# Side-chain changes in a nanobody designed against a Pseudomonadota mobile element protein

Target, a mobile element protein from Pseudomonadota (possibly a single domain of it): MDNATLIGIDLGKHTFHLHGQDSKGKAVFRKKLSRKQLIEFFSIFHACTIVMEACAGLHYMARKLATFGHMVNLISPQFVRPFVK

Starting nanobody (VHH): EVQLVESGGGLVQAGESLRLSCAASGSIANFNLLGWYRQPPGKQREGVAAITRDGDISYAESVKGRFAISKANAKNTVYLQMNSLRPEDTAVYYCKVVRGGVIYWGQGTQVTVSS

The two are predicted to dock like this:
């Protein structure tokens, strides 16, 4: 887990689900965290790339994590829909 | 643009205490994150403690109950009180400040805990 450089965050029913990968794309950890635990985790974790789904209520969290020095990318469900163009 | 100078490291015996200080060249009232990291010999740098702008305080599990982070805005200084030190706490300790999304590091101060 200490060598994770990319962390995907999915919103579960009542928790955040973290999926950590190293620089070679190998899975190195999974965690379930509350909102408070998420803030605590990333406040002391080394700077990394975070990928989150863009959902209602997560834009504030993404901005907060970016202020900790992480590179935060939001993926909108709208942008992953197969149609539009 | 932000300079950070750590002090207070040294050689101590297990069970003793040390207090680290980190003096910042600018106001710390506006920082997004203030923290301490450490790099044990032969290992990656790891987070130890942090204070967010909103006042949330976090600790690594290995130091909870033994270490306390604090700050004095008027002195532009961040502290780490380290009690009940153990040989595994031996590391170079770094001050970290995040301002405007930019990470600033101090030069590090060595803490060595002998058994």
């Amino acid at each position: 887990m200490d060598n994770a450089t990319l962390i995907g965050i999915d919103l579960g029913k009542h928790t955040f689900h973290l999926h950590g990968q190293d620089s070679k794309g190998k899975a190195v950890f999974r965690k379930k965290l509350s909102r408070k635990q998420l803030i605590e985790f990333f406040s002391i974790f080394h700077a990394c790339t975070i990928v989150m789904e863009a959902c209602a209520g997560l834009h504030y969290m993404a901005r907060k994590l970016a202020t900790f020095g992480h590179m935060v990318n939001l993926i909108s469900p709208q942008f992953v829909r197969p149609f539009v163009k | 643009e932000v300079q950070l100078v750590e002090s207070g490291g040294g050689l101590v015996q297990a069970g003793e205490s040390l207090r680290l200080s980190c003096a910042a060249s600018g106001s710390i009232a506006n920082f997004n994150l203030l923290g301490w990291y450490r790099q044990p010999p032969g290992k990656q740098r790891e987070g130890v403690a942090a204070i967010t702008r909103d006042g949330d305080i976090s600790y690594a599990e290995s130091v909870k109950g033994r270490f306390a982070i604090s700050k004095a805005n008027a002195k532009n200084t961040v502290y780490l009180q380290m009690n009940s030190l153990r040989p595994e706490d031996t590391a170079v300790y770094y001050c970290k400040v995040v301002r405007g999304g930019v990470i600033y590091w101090g030069q590090g101060t060595q803490v060595t805990v002998s058994s």

The site comprised the target's helical residues I39, E40, S43, I44, A66, T67 and F68, along with loop residues D2, N3, F45, A47 and G69. The starting nanobody met it with all three CDRs and part of its framework, including Y37, which hydrogen-bonded to the backbone of target I44 and F45. Numbering runs sequentially along each chain, without an antibody scheme.

All structures and binding effects here were computed, and none was measured. Each variant was built on, and compared with, the best design up to that point, called the parent.

## V98F

Binder V98, in CDR3, rested against target F68. What V98F did, basically, was reduce predicted binding.

The phenylalanine reached target T67, F68 and G69, but binder I103 lost its contact with G69. The larger ring may have gained its contacts at its neighbor's expense. Valine stayed.

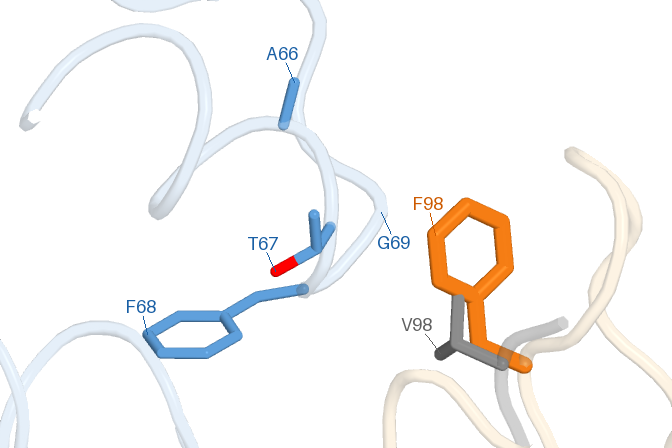
V98F beside target A66, T67, F68 and G69, with the old side chain in gray, the new one in orange and target residues in blue. In every panel, a dashed line is a polar contact in that particular model; the text goes by what most predictions agree on, which may be fewer bonds.

## L33Y

Binder L33, in CDR1, lay against target S43 and F68. Versus the parent, L33Y was predicted to bind better.

Tyrosine kept both contacts and added a hydrogen bond to the S43 backbone. Elsewhere, binder D54 gained a hydrogen bond to target Y60, binder D56 a salt bridge to target K64, and binder K96 a hydrogen bond to the backbone of target F68. Binder Y37 lost its bond to the I44 backbone, and binder E46 no longer sat near the like charge of target D2.

Tyrosine probably suited this spot because it offers both a ring for nonpolar packing and a hydroxyl for the backbone, though the wider rearrangement may also have helped. This variant became the parent.

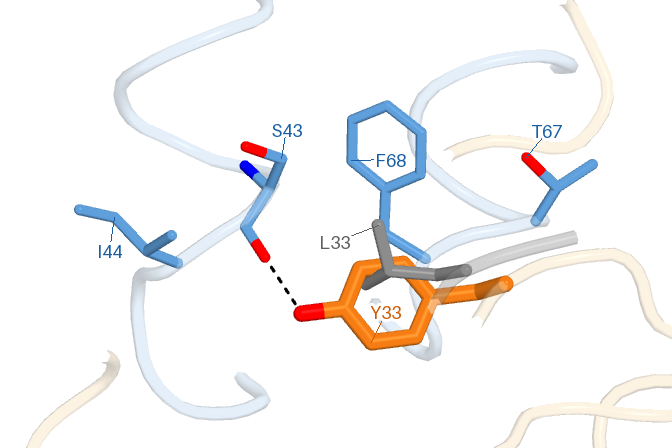
L33Y with target S43, I44, T67 and F68.

## I103V

Binder I103, in CDR3, sat against target G69. The computed outcome of I103V was a less stable complex.

Valine, one carbon smaller, only grazed G69. Glycine has no side chain to meet a partner halfway, so the extra reach of isoleucine probably mattered. I103 was kept.

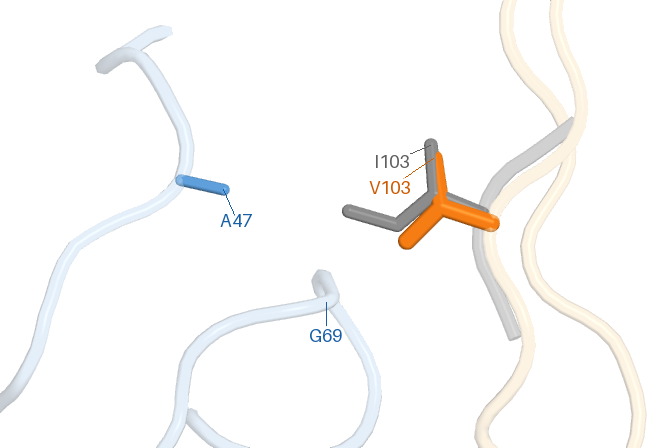
I103V near target A47 and G69.

## Y33S

Binder Y33 packed against target S43 and F68 and hydrogen-bonded to the S43 backbone. What Y33S did was cut predicted binding sharply.

The model could not place this variant reliably, so there were no new contacts to read. Serine has a hydroxyl too, but presumably lacked both the length to deliver it and the surface to cover F68. Tyrosine stayed.

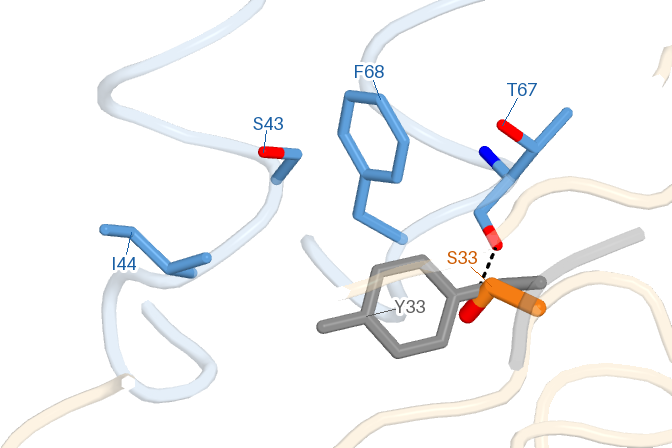
Y33S with target S43, I44, T67 and F68.

## A50F

Binder A50, in CDR2, was tucked against target S43. Versus the parent, A50F was predicted to bind far worse.

No dependable binding arrangement emerged. Where a methyl group already touches the target, a phenyl ring likely has too little room. The change was dropped.

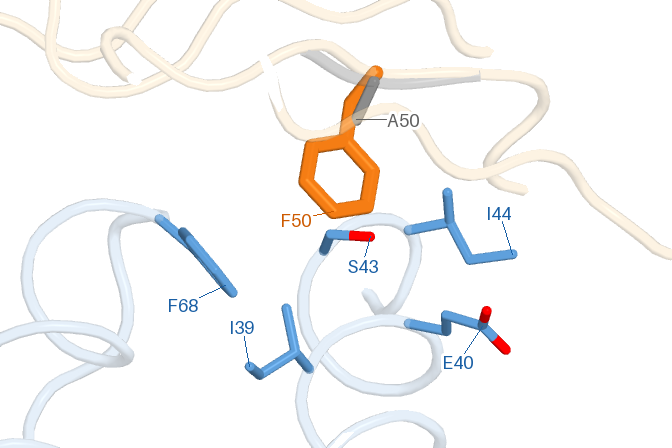
A50F, laid onto the parent's pose, with target I39, E40, S43, I44 and F68.

## T52V

Binder T52, in CDR2, touched target F68. T52V, as modelled, destabilized the complex.

Valine still touched F68, but the bond from binder D54 to target Y60 and the salt bridge from binder D56 to target K64 disappeared. The swap replaces a hydroxyl with a methyl while keeping nearly the same shape, so the hydroxyl may have helped position this loop. Threonine was retained.

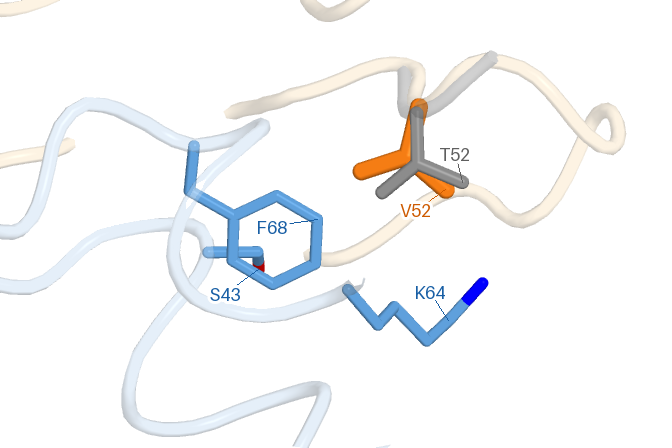
T52V with target S43, K64 and F68.

## Y33F and Y59P

Y33F removed the hydroxyl from the binder tyrosine that contacted target S43 and F68. Y59P replaced a CDR2 tyrosine that only brushed target I44. Together, they greatly reduced predicted binding.

The variant had no trustworthy pose. Phenylalanine cannot make the side-chain hydrogen bond to S43, while proline removes a backbone NH and could distort the strand around position 59. Either could have been responsible, so this did not establish the value of the hydroxyl alone. Neither change was kept.

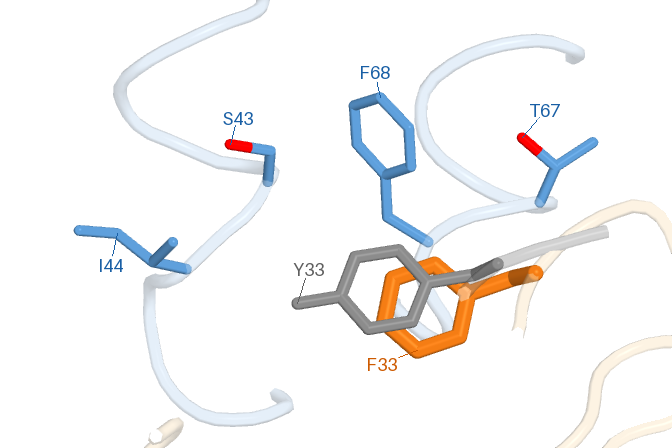
The Y33F change with target S43, I44, T67 and F68.

## S58L

Binder S58, in CDR2, lay against target E40 and hydrogen-bonded to target S43. Versus the parent, S58L was expected to bind much more weakly.

Leucine touched both E40 and S43, but the hydrogen bond was gone. A nonpolar side chain pressed against these polar groups probably shields them from water without offering a partner in return. The parent was unchanged.

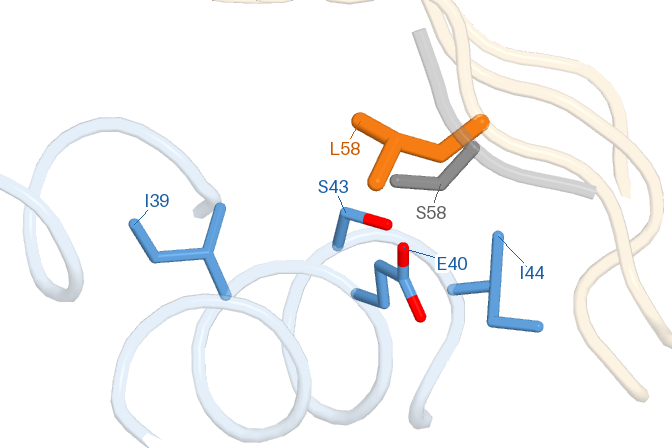
S58L with target I39, E40, S43 and I44.

## D54E

Binder D54, in CDR2, formed a salt bridge with target K64 and a hydrogen bond with target Y60. D54E left the modelled stability of the complex about the same.

The longer glutamate kept the salt bridge and lost the bond to Y60, which suggests that this bond contributed little. With no clear gain, aspartate stayed.

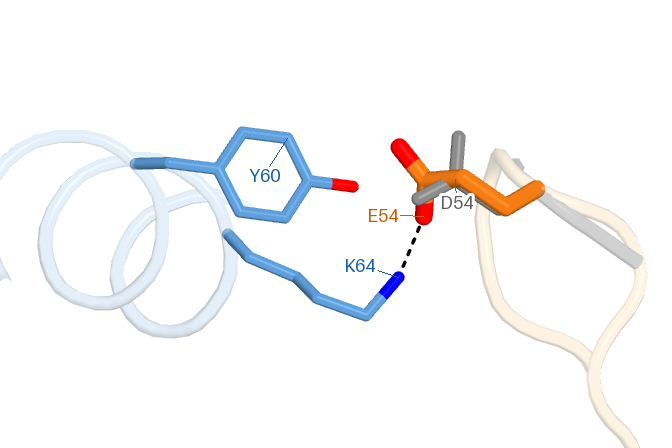
D54E with target Y60 and K64.

## Y33P

Binder Y33 still supplied its packing against target S43 and F68 and its bond to the S43 backbone. What Y33P did, basically, was lower predicted binding by a wide margin.

Proline touched both residues but made no hydrogen bond, and the surrounding contacts shifted. Binder N32 moved from target T67 to F68, binder A50 picked up target I44, and binder Y37 traded packing on I44 for a bond to its backbone. Binder D54 lost target Y60. A small, rigid residue apparently could not stand in for tyrosine, and it was discarded.

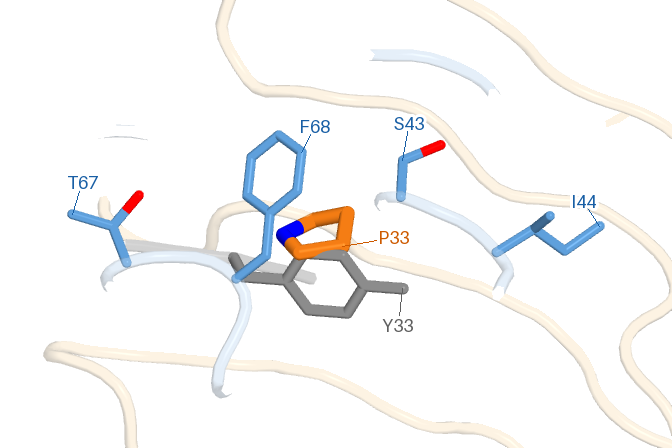
Y33P with target S43, I44, T67 and F68.

## D56W and S58N

Both changes were in the binder's CDR2. D56 had formed a salt bridge with target K64, while S58 had touched target E40 and hydrogen-bonded to S43. Versus the parent, the pair was predicted to bind better.

Tryptophan lay across target I39, E40 and S43. Asparagine kept the contacts serine had made and added a hydrogen bond to the E40 backbone. The K64 salt bridges from binder positions 54 and 56 were lost, as were the bond from binder D54 to target Y60 and the contact between binder T52 and target F68.

Broad packing and added hydrogen bonding on this helix plausibly outweighed those losses, since exposed salt bridges often contribute little. Neither change was tested alone, so the credit belongs to the pair. Both went into the new parent.

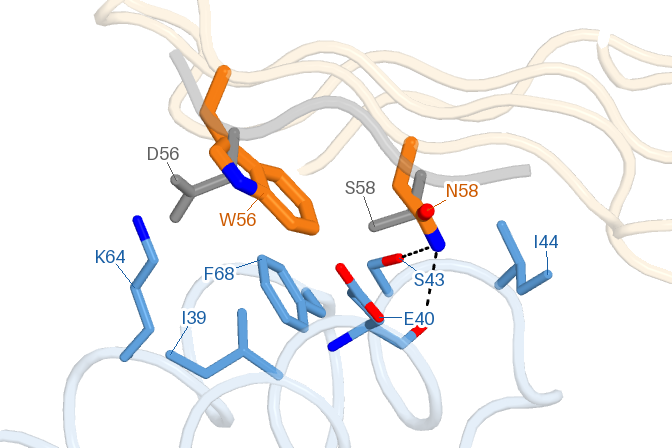
D56W and S58N with target I39, E40, S43, I44, K64 and F68.

## Y33L and N58S

These changes restored two of the binder's starting residues while leaving W56 in place. Y33 had contacted target S43 and F68, and N58 had contacted E40 and S43. The computed outcome was a strongly destabilized complex.

Leucine and serine kept the local packing, and serine still bonded to S43, but the bonds from these positions to the S43 and E40 backbone were gone. Binder W56 also lost target S43, and binder G47 and K96 lost their bonds to the backbone of target I44 and F68, respectively.

Some earlier contacts returned: binder Y37 to the target I44 backbone, binder T52 to target F68, and binder D54 to target K64. They evidently did not compensate. The missing backbone bonds are a likely cause, though the two changes could not be separated. Y33 and N58 stayed.

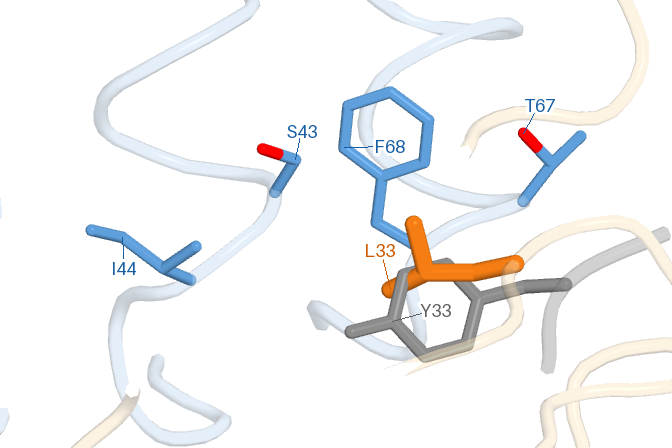
The Y33L change with target S43, I44, T67 and F68.

## Y33N

Here asparagine replaced binder Y33, the residue spanning target S43 and F68. What Y33N did was weaken predicted binding severely.

The model found no convincing placement. An amide can hydrogen-bond to backbone, but this one was probably too short and too polar to fill the space of the ring. It was not carried forward.

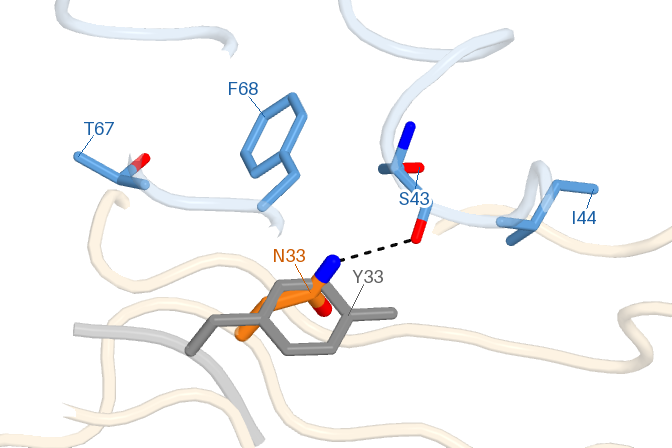
Y33N with target S43, I44, T67 and F68.

## Y33R

Arginine was next put in place of binder Y33 and its contacts with target S43 and F68. Versus the parent, Y33R was predicted to bind far worse.

Again the pose was too uncertain to interpret. Arginine has length and hydrogen-bond donors, but it is flexible, and partly burying its charge beside F68 would likely be costly. Tyrosine remained.

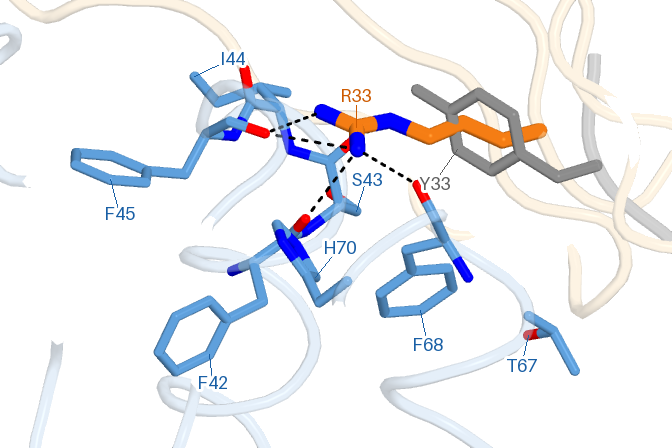
Y33R with target F42, S43, I44, F45, T67, F68 and H70.

## Y59L and K96H

Binder Y59 made only glancing contact with target I44, while binder K96, in CDR3, hydrogen-bonded to the backbone of target F68. The modelled outcome of Y59L with K96H was a much less stable complex.

No reliable pose was obtained. Histidine may have been too short to reach the F68 backbone, or Y59 may have supported the nanobody's own structure. Both variants that altered Y59 fared badly, but each carried a second change, so its role remained unresolved. The parent was kept.

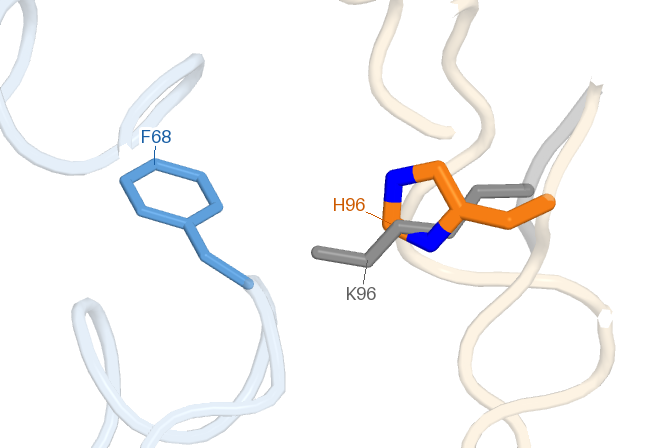
The K96H change with target F68.

## V98F alongside Y33, W56 and N58

In this parent, binder V98 rested against target G69 rather than F68. What V98F did here was reduce predicted binding substantially.

Phenylalanine touched target T67 and G69, while binder N32 lost its contact with T67. As in the starting design, the ring reached more of the target while a neighbor lost its hold, which suggests crowding. Valine stayed.

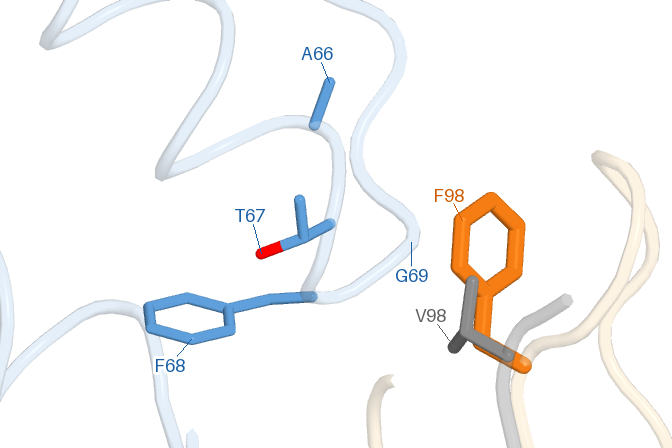
V98F with target A66, T67, F68 and G69.

## What the predictions favor against this target

The best design overall carried L33Y, D56W and S58N. It had a confidently modelled interface and was predicted to bind far better than the starting nanobody.

Final sequence: EVQLVESGGGLVQAGESLRLSCAASGSIANFNYLGWYRQPPGKQREGVAAITRDGWINYAESVKGRFAISKANAKNTVYLQMNSLRPEDTAVYYCKVVRGGVIYWGQGTQVTVSS

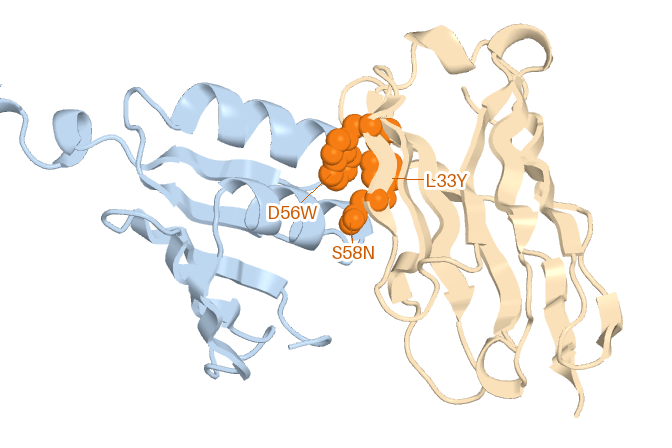
The whole final complex, with the target in pale blue, the binder in pale orange and the side chains that differ from the start as orange spheres.

The predictions favored close packing combined with hydrogen bonds to the target's backbone. The clearest preference was for tyrosine at binder position 33, covering target S43 and F68 while bonding to the S43 backbone. Along target I39, E40 and S43, the favored combination was a broad aromatic at binder position 56 and an asparagine at 58. That pair was preferred even at the cost of the salt bridges to target K64.

The rest of the modelled interface included binder Y37, G47 and K96, which bonded to the backbone of target F45, I44 and F68, respectively, and binder N32 against target T67. These positions were not tested individually. Target G69 was best served by valine at binder position 98 and isoleucine at 103, while binder position 54 tolerated either acidic residue.

The changes to avoid, by these predictions, were small, rigid or charged replacements for binder Y33, bulky rings at 50 or 98, a shorter side chain at 103, and nonpolar replacements for the hydrogen-bonding side chains at 52 and 58.